# Nanobody variants against a bacterial DUF2132 domain-containing protein

The surface covered by the nanobody on this bacterial DUF2132 domain-containing protein was mostly helical, with a short loop alongside, and mixed hydrophobic and charged side chains. All structures and outcomes here were predicted, with no affinity measurements behind them.

Target sequence: MNEEQTGEEQTSEEQNNDPLHGVTLKNMVTYLVDCYGWDKLGDWTRIRCFMINPTLNSSLKFLRRTPWARAKVEDLYVVTKWNQQHKAKRGGRSRSESSS

Starting nanobody: EVQLVESGGRLVRTGGSLRLSCAASGFTSSIRLMGWFRQAPGKEREVVAAISVRNNNMWHADFVKGRFTISRDNAKNTVYLQMNSLKPEDTAVYYCAAWSIRSSGTGFDYWGQGTQVTVSS

Folding the sequences together gives this model.
């Protein structure tokens, strides 16, 4: 009898190896909306709940039940967070100090 | 231990096209995201596009405006950046980067050496 491979990967791999550890879905969506607005967020993700009558609550409800959509939001969050952190550093301090 | 090697950067004329490649090797099963970044002289590195290894979801920065397209060949662990309608402002060193499940943060952990793209008038 082969050992049964159950779908238990959600208990260890998702928690321990999640690159978004400690970041809630609400925080991700709130941040992305602040950065892009609903219009760009909808255009870039192609998620209908961001395009048609978007609200934070309706979006969270949809994303929690829709793994492919949640994955899109997570990926975008990582990219956006990295880019915004670099823009913030550059915009405030880098202009014409005598050398880098 | 992931190694990323970019290729394809060269001199092209304004309006031209170019395709960059990034081959990943080593322990690539840990990679969740791959992306293209660029750095022009005197500027900070900025993200151009990213793709999820898990589901091929893609993101493109506003400044490329449908001119650039990221893609991935799952079988080859290779990511591409198709660049069309190139402008002098696209002149930069282009870097491939990867974010792995072994990362403890939101930073991309693995970076290639870069490939120079120069767009002339």
């Amino acid at each position: 009898m082969n050992e049964e491979q159950t779908g238990e990967e959600q208990t260890s791999e998702e928690q321990n190896n999640d690159p978004l550890h400690g970041v809630t879905l609400k925080n991700m969506v709130t941040y992305l909306v602040d950065c892009y607005g609903w219009d760009k967020l909808g255009d870039w993700t192609r998620i209908r709940c961001f395009m048609i009558n978007p609200t934070l609550n309706s979006s969270l409800k949809f994303l929690r039940r829709t793994p492919w959509a949640r994955a899109k939001v997570e990926d975008l969050y990582v990219v956006t967070k990295w880019n915004q952190q670099h823009k913030a550093k550059r915009g405030g301090r880098s202009r014409s100090e005598s050398s880098s | 231990e992931v190694q990323l090697v970019e290729s394809g950067g060269r001199l092209v004329r304004t309006g031209g096209s170019l395709r960059l490649s990034c081959a990943a090797s080593g322990f690539t099963s840990s990679i969740r995201l791959m992306g293209w970044f660029r750095q022009a002289p005197g500027k900070e590195r900025e993200v151009v596009a990213a793709i999820s290894v898990r589901n091929n979801n893609m993101w493109h920065a506003d400044f490329v405006k449908g001119r650039f397209t990221i893609s991935r060949d799952n079988a080859k662990n290779t990511v591409y950046l198709q660049m069309n309608s190139l402008k002098p402002e696209d002149t930069a060193v282009y870097y491939c980067a990867a974010w792995s499940i072994r990362s403890s943060g939101t930073g991309f952990d693995y970076w290639g050496q870069g490939t120079q793209v120069t767009v002339s008038s």

Numbering ran sequentially along each chain, without an antibody scheme. Target residues are marked as such, and all others belong to the binder's framework or its CDR loops. Each variant was made from the working design, the best so far, and compared with it.

## 1. Positions 33 and 54

The replacements were L to Y at position 33 in CDR1 and R to H at position 54 in CDR2. The starting design had no reliable pose, so neither old residue had assignable contacts.

The modelled interface deteriorated, and the start was kept. The variant also lacked a dependable pose, leaving the cause unexplained.

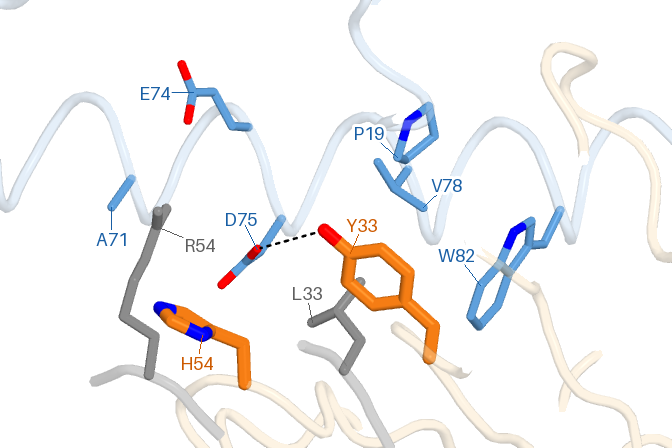
L to Y at position 33 and R to H at position 54, with old side chains gray, new ones orange, and target residues including E74, D75 and V78 blue. The close-ups each come from a single predicted structure, whose polar contacts are dashed; a bond that most other predictions lack is treated as absent in the text.

## 2. Positions 52 and 57

Two CDR2 residues, both without established contacts, changed: S to E at position 52 and N to M at position 57.

This pair made the modelled interface deteriorate and was dropped. The binder's placement remained too uncertain to suggest why.

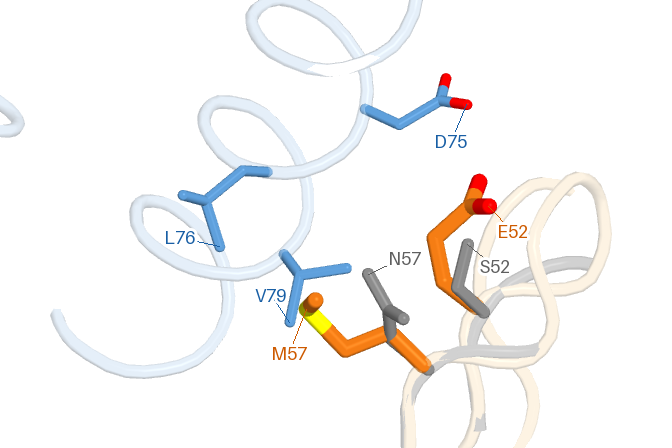
S to E at position 52 and N to M at position 57 near target D75, L76 and V79, with the old binder laid onto the new pose.

## 3. Positions 33, 52, 101 and 107

This variant combined L to I at position 33, S to Y at position 52 and, in CDR3, I to L at position 101 and G to A at position 107. What the old residues touched was unknown.

The modelled interface deteriorated, so the start remained the working design. No trustworthy pose emerged to explain it.

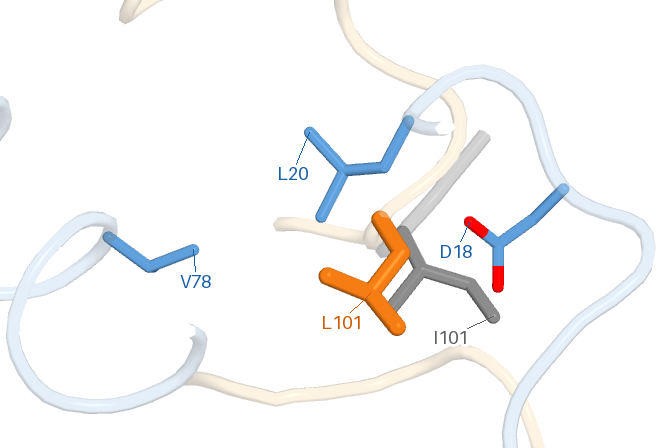
I to L at position 101 with target D18, L20 and V78, the old binder superimposed on the new pose.

## 4. Position 107

G to A at position 107 was made alone, at a CDR3 glycine whose contacts were undefined.

The modelled interface improved, and this became the working design. The binder could now be placed, although A107 made no consistent target contact. Alanine restricts the backbone more than glycine does, so it may have steadied the loop. In variant 3, the accompanying replacements had apparently outweighed this benefit.

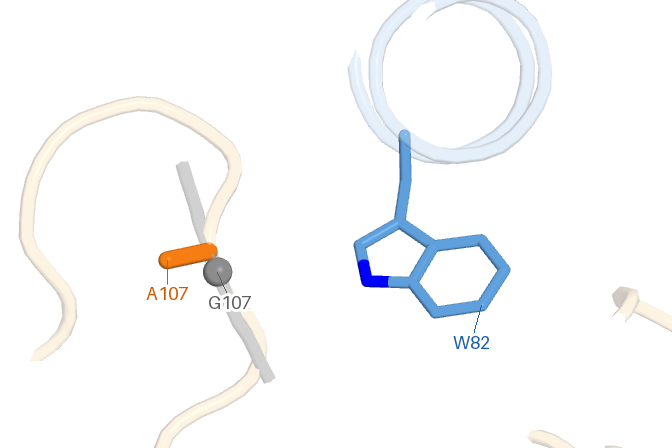
G to A at position 107, shown with target W82.

## 5. Positions 55 and 59

CDR2 received N to D at position 55 and W to I at position 59. N55 had grazed target A71 and D75, while W59 had rested against target W44, L76 and V79.

The modelled interface improved greatly, and both replacements were carried forward. D55 had no persistent contact, I59 lay against target D75, L76 and V79, and framework V47 gained a backbone hydrogen bond to target N83. The smaller isoleucine may have let the binder settle closer, but neither replacement was tested alone.

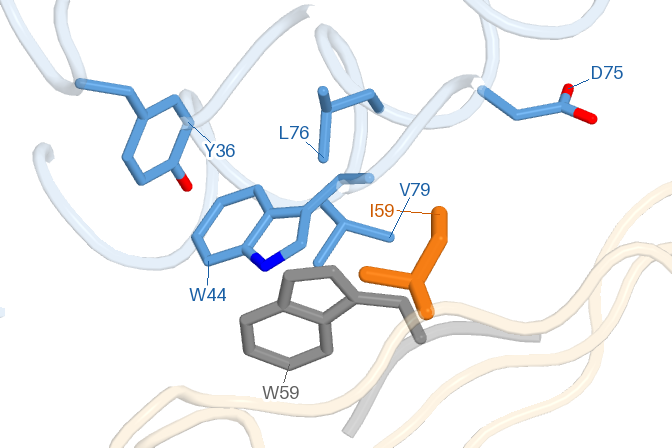
W to I at position 59 among target Y36, W44, D75, L76 and V79.

## 6. Positions 99 and 105

The CDR3 replacements were W to K at position 99 and G to A at position 105. W99 had covered target P19, L20 and V78, and G105 had shared a backbone-to-backbone hydrogen bond with target P19.

A large deterioration of the modelled interface followed, and the variant was set aside. K99 retained only target V78, and A105 just brushed target L20 and V78. T106 left target Y77 and gained a hydrogen bond to target Q85. A looser hold on the target loop was a plausible cost in this setting.

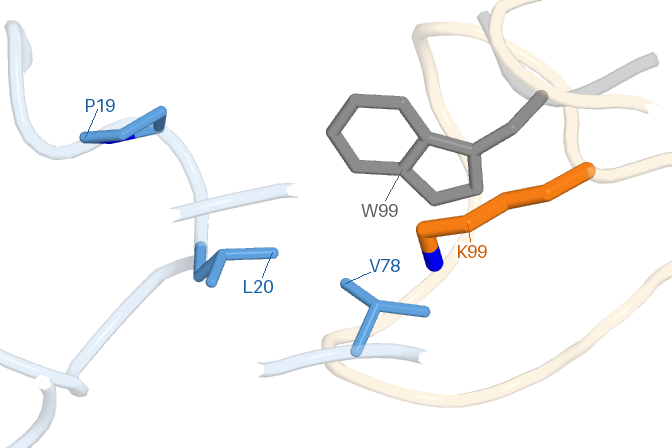
W to K at position 99 beside target P19, L20 and V78.

## 7. Position 108

F to Y at position 108 added a hydroxyl to a CDR3 ring that had sat against target V78 and W82.

The modelled interface deteriorated sharply, so F108 stayed. Y108 held no steady contact, and the pose shifted. R32 lost its salt bridge to target D75, and R45 and V47 came off target W82, while F37, I59 and A97 gained contacts with target N83, W44 and W82, respectively. The hydroxyl was probably hard to accommodate in this hydrophobic site.

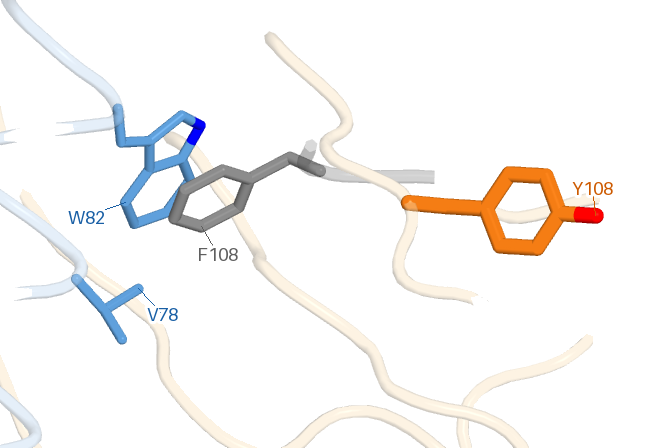
F to Y at position 108 with target V78 and W82.

## 8. Position 108

F to L at position 108 put an aliphatic side chain where the ring had met target V78 and W82.

Here too the modelled interface deteriorated greatly, and phenylalanine was retained. The binder adopted a different pose, with L108 only skimming target N17. Hydrophobicity alone seemed insufficient, suggesting that the ring's size and flat shape mattered.

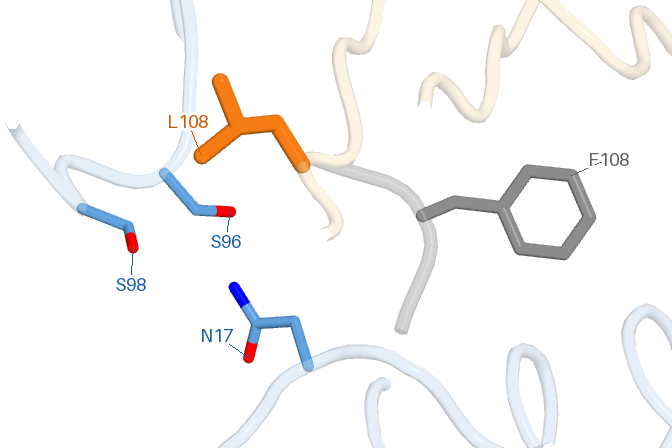
F to L at position 108 with target N17, S96 and S98, the old binder overlaid on the new pose.

## 9. Positions 57, 99, 105 and 106

N to F at position 57 and T to V at position 106 accompanied W to K at position 99 and G to A at position 105. N57 had contacted target K72, and T106 target Y77, V78 and K81. W99 had lain over target P19, L20 and V78, with G105 hydrogen-bonded to the backbone of target P19.

The modelled interface improved, and all four entered the working design. F57 reached target W44, T45 and K72, while V106 met target K81 and W82. K99 kept target V78, and A105 grazed target L20. S52 gained a hydrogen bond to target D75, the M58 backbone gained one to target W44, and E46 settled against target K87. L33, I59 and D62 lost packing against target V78, D75 and W44, respectively.

Since the replacements at 99 and 105 had fared badly by themselves in variant 6, the gain probably came from added hydrophobic surface at 57, 106 or both.

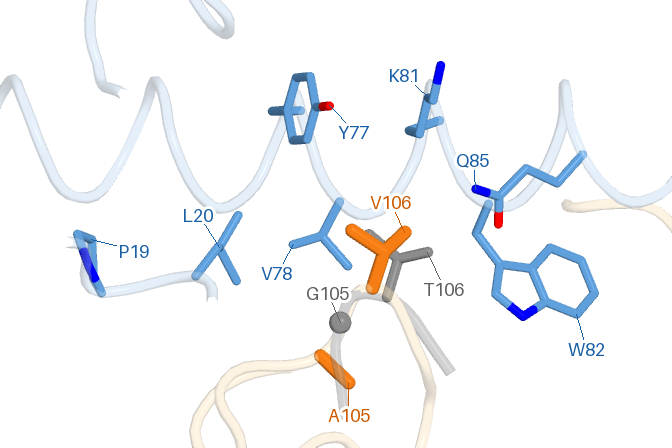
T to V at position 106 and G to A at position 105, with target residues including P19, L20, K81 and W82.

## 10. Positions 32 and 57

R to H at position 32 in CDR1 was paired with F to P at position 57. R32 had formed salt bridges with target E74 and D75, and F57 had leaned on target W44, T45 and K72.

The modelled interface deteriorated markedly, and neither was kept. In a shifted pose, H32 scarcely reached target D75 and P57 scarcely reached target K72. L33 and I59 gained some packing, but M58 and I59 lost target W44, and V47 lost target W82. Histidine is shorter than arginine and mostly neutral, while proline constrains the backbone and lacks an aromatic ring; either could have been responsible.

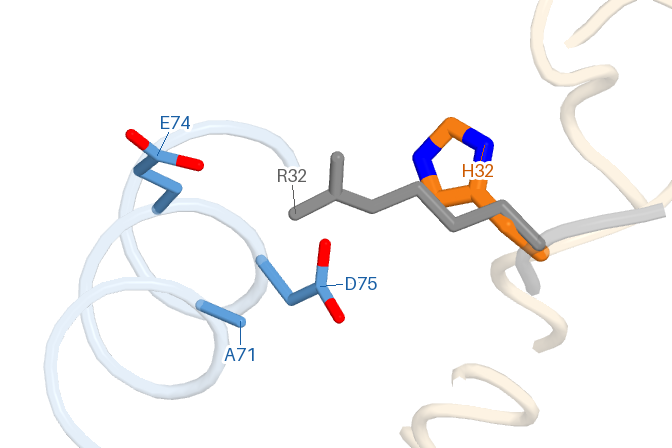
R to H at position 32 near target A71, E74 and D75.

## 11. Positions 58, 59, 104 and 105

The replacements were M to T at position 58, I to W at position 59, S to P at position 104 and A to G at position 105. The M58 backbone had hydrogen-bonded to target W44, and I59 had contacted target W44, L76 and V79. S104 had lain along target L20 and H21, pairing backbones with the latter, while A105 had brushed target L20.

The set was rejected after the modelled interface deteriorated greatly. T58 had no stable contact, W59 kept only target L76 and V79, and P104 and G105 made glancing contacts. V47 lost target W82, although L33, R54 and V106 gained packing. Proline lacks a backbone NH, which might explain the missing bond to target H21, but no replacement was isolated.

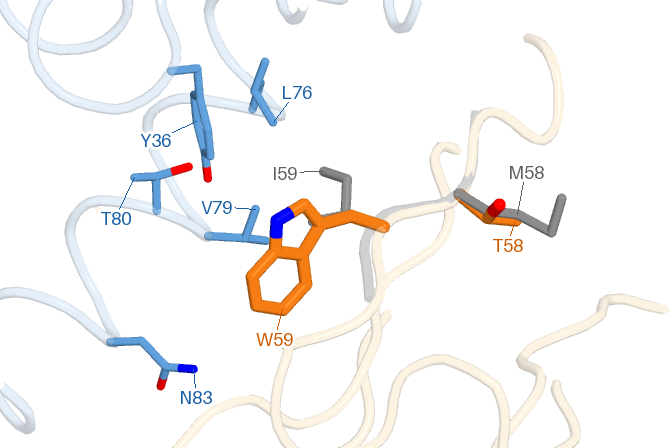
I to W at position 59 and M to T at position 58 with target residues including L76, V79 and N83, the old binder laid onto the new pose.

## 12. Position 107

A to V at position 107 enlarged a residue that had lightly touched target V78 and W82.

The modelled interface was essentially unchanged, and alanine stayed. V107 only grazed target W82, and E46 lost its packing against target K87. The extra methyl groups seemed to find little to grip.

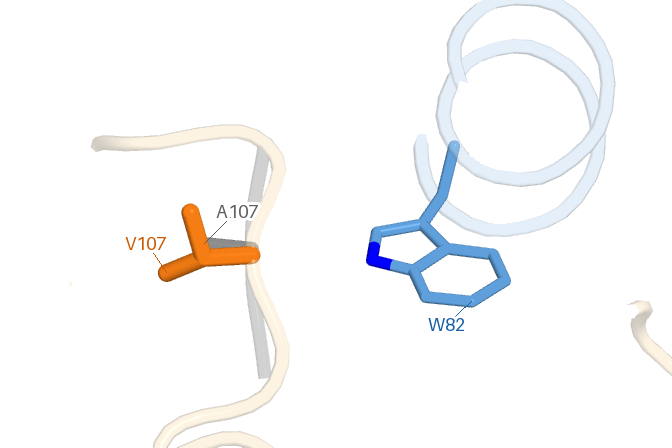
A to V at position 107 beside target W82.

## 13. Position 105

A to D at position 105 introduced a charge where alanine had just reached target L20.

The modelled interface held about level, leaving the working design as it was. D105 made the same marginal contact, suggesting that its carboxylate could remain in solvent.

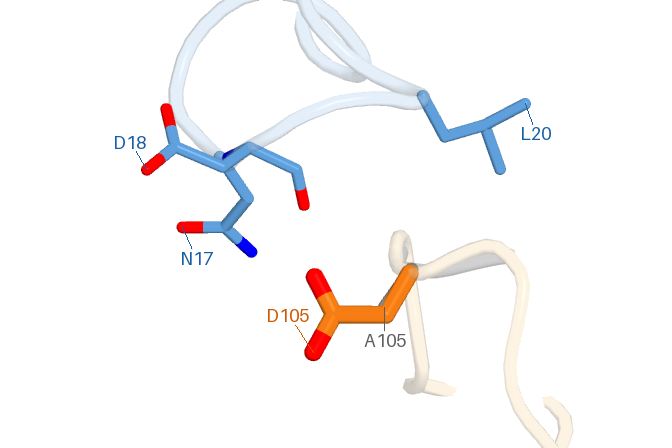
A to D at position 105 with target N17, D18 and L20, the old binder superimposed on the new pose.

## 14. Positions 33, 52, 59 and 105

This variant carried L to H at position 33, S to H at position 52, I to V at position 59 and A to F at position 105. Target D75 had touched L33 and hydrogen-bonded with S52. I59 had met target W44, L76 and V79, and A105 had skimmed target L20.

The modelled interface deteriorated severely, and all four were discarded. No reliable pose remained, so contacts could not identify the cause. Crowding around target D75 was one possibility.

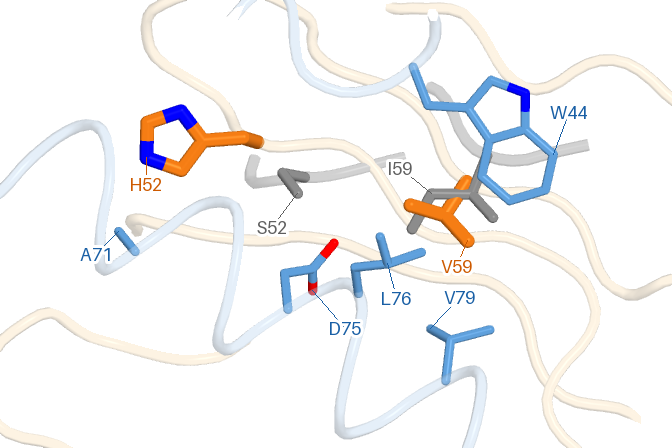
I to V at position 59 and S to H at position 52 with target W44, A71, D75, L76 and V79.

## 15. Position 52

S to K at position 52 replaced the serine that had hydrogen-bonded to target D75.

The modelled interface deteriorated, so serine was kept. Yet K52 formed a salt bridge with target D75 and contacted target A71, while R32 added packing against target D75. These gains did not explain the outcome, though a long cation may have been costly so near R32.

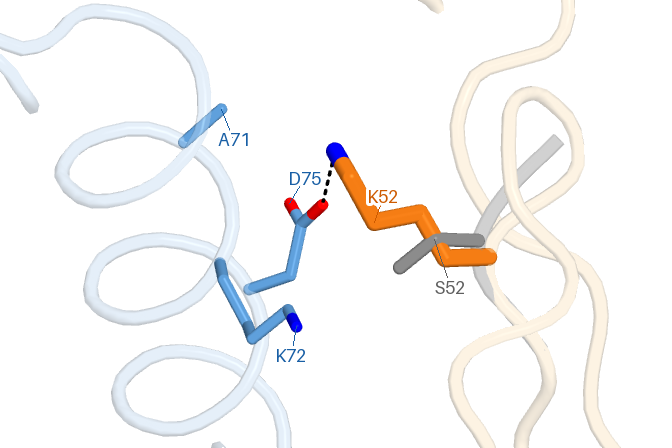
S to K at position 52 near target A71, K72 and D75.

## 16. Positions 50 and 107

A to D at position 50 in CDR2 came with A to L at position 107. Both alanines had made slight contacts, A50 with target V79 and A107 with target V78 and W82.

A steep deterioration in the modelled interface ruled out the pair. The binder could no longer be placed with confidence. A charge beside hydrophobic target V79, or leucine's bulk near target W82, might have been responsible.

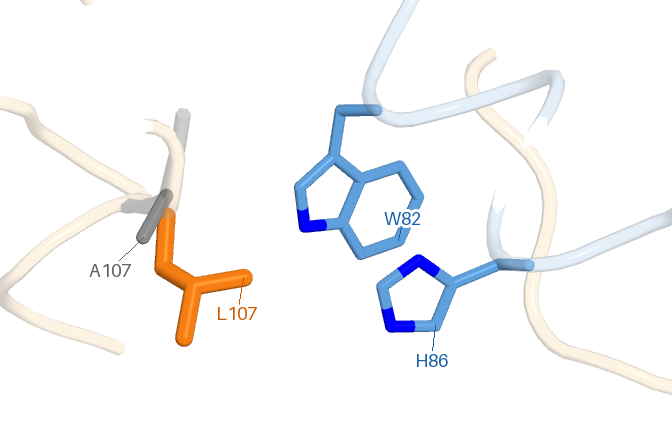
A to L at position 107 with target W82 and H86, the variant laid onto the earlier design's pose.

## 17. Positions 52 and 108

S to G at position 52 was combined with F to W at position 108. S52 had hydrogen-bonded to target D75, and F108 had nestled against target V78 and W82.

The modelled interface deteriorated substantially, and the working design stood. G52 made no lasting contact, while W108 met target V79 and W82. E46 lost its packing and salt bridge with target K87, and F57 traded target W44 for target L76. The larger ring, the missing serine hydroxyl or both may have disturbed the fit.

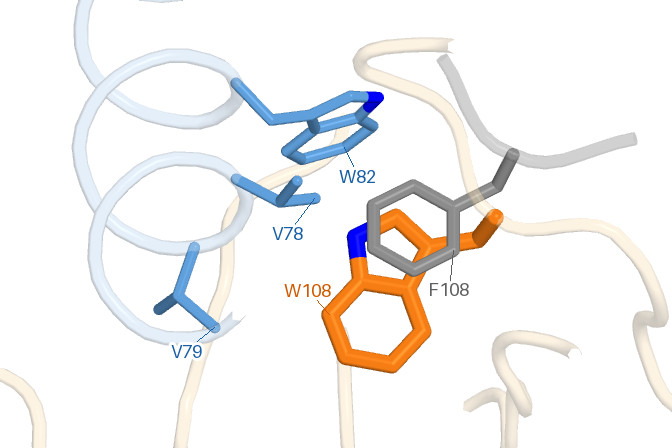
F to W at position 108 among target V78, V79 and W82.

## The resulting design

Variant 9 was the best overall, with a confidently modelled interface that had improved greatly over the start. It carried A107 from variant 4, D55 and I59 from variant 5, and its own F57, K99, A105 and V106.

Final sequence: EVQLVESGGRLVRTGGSLRLSCAASGFTSSIRLMGWFRQAPGKEREVVAAISVRDNFMIHADFVKGRFTISRDNAKNTVYLQMNSLKPEDTAVYYCAAKSIRSSAVAFDYWGQGTQVTVSS

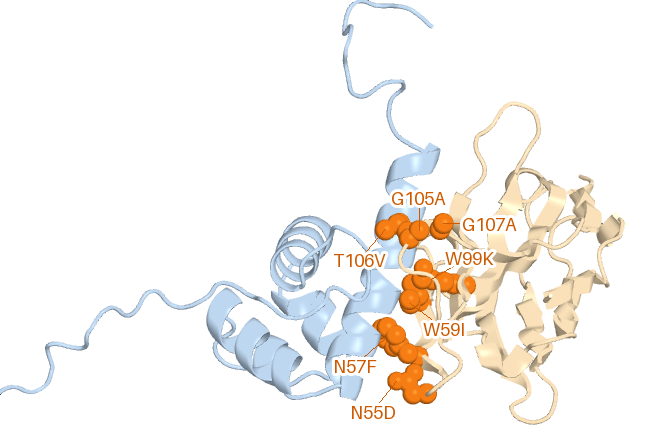
The whole final complex, with the target pale blue, the binder pale orange and side chains that differ from the start as orange spheres.

## What the predictions favored

The predictions favored hydrophobic cover for target V78, V79 and W82. Framework F37, R45, V47 and W111 joined V106 and F108 around target W82. Position 108 was best served by phenylalanine, with tyrosine and leucine each faring much worse. Near target W44, the preferred combination was an aromatic residue at 57 and a compact, branched hydrophobe at 59, although neither was tested alone.

Polar contacts surrounded this core. R32 supplied a long cation for target E74 and D75, and at position 52 a small hydrogen-bonding serine was preferred to lysine. Acidic E46 and D62 paired with target K87 and K40, while backbone hydrogen bonds linked V47, M58 and S104 to target N83, W44 and H21, respectively.

Alanine was favored over glycine at 107, where valine was also tolerated, as was aspartate at 105. Less certainly, because these came in combinations, the predictions argued against proline at 57 or 104, histidine near target D75, aspartate at 50, leucine at 107 and tryptophan at 59 or 108.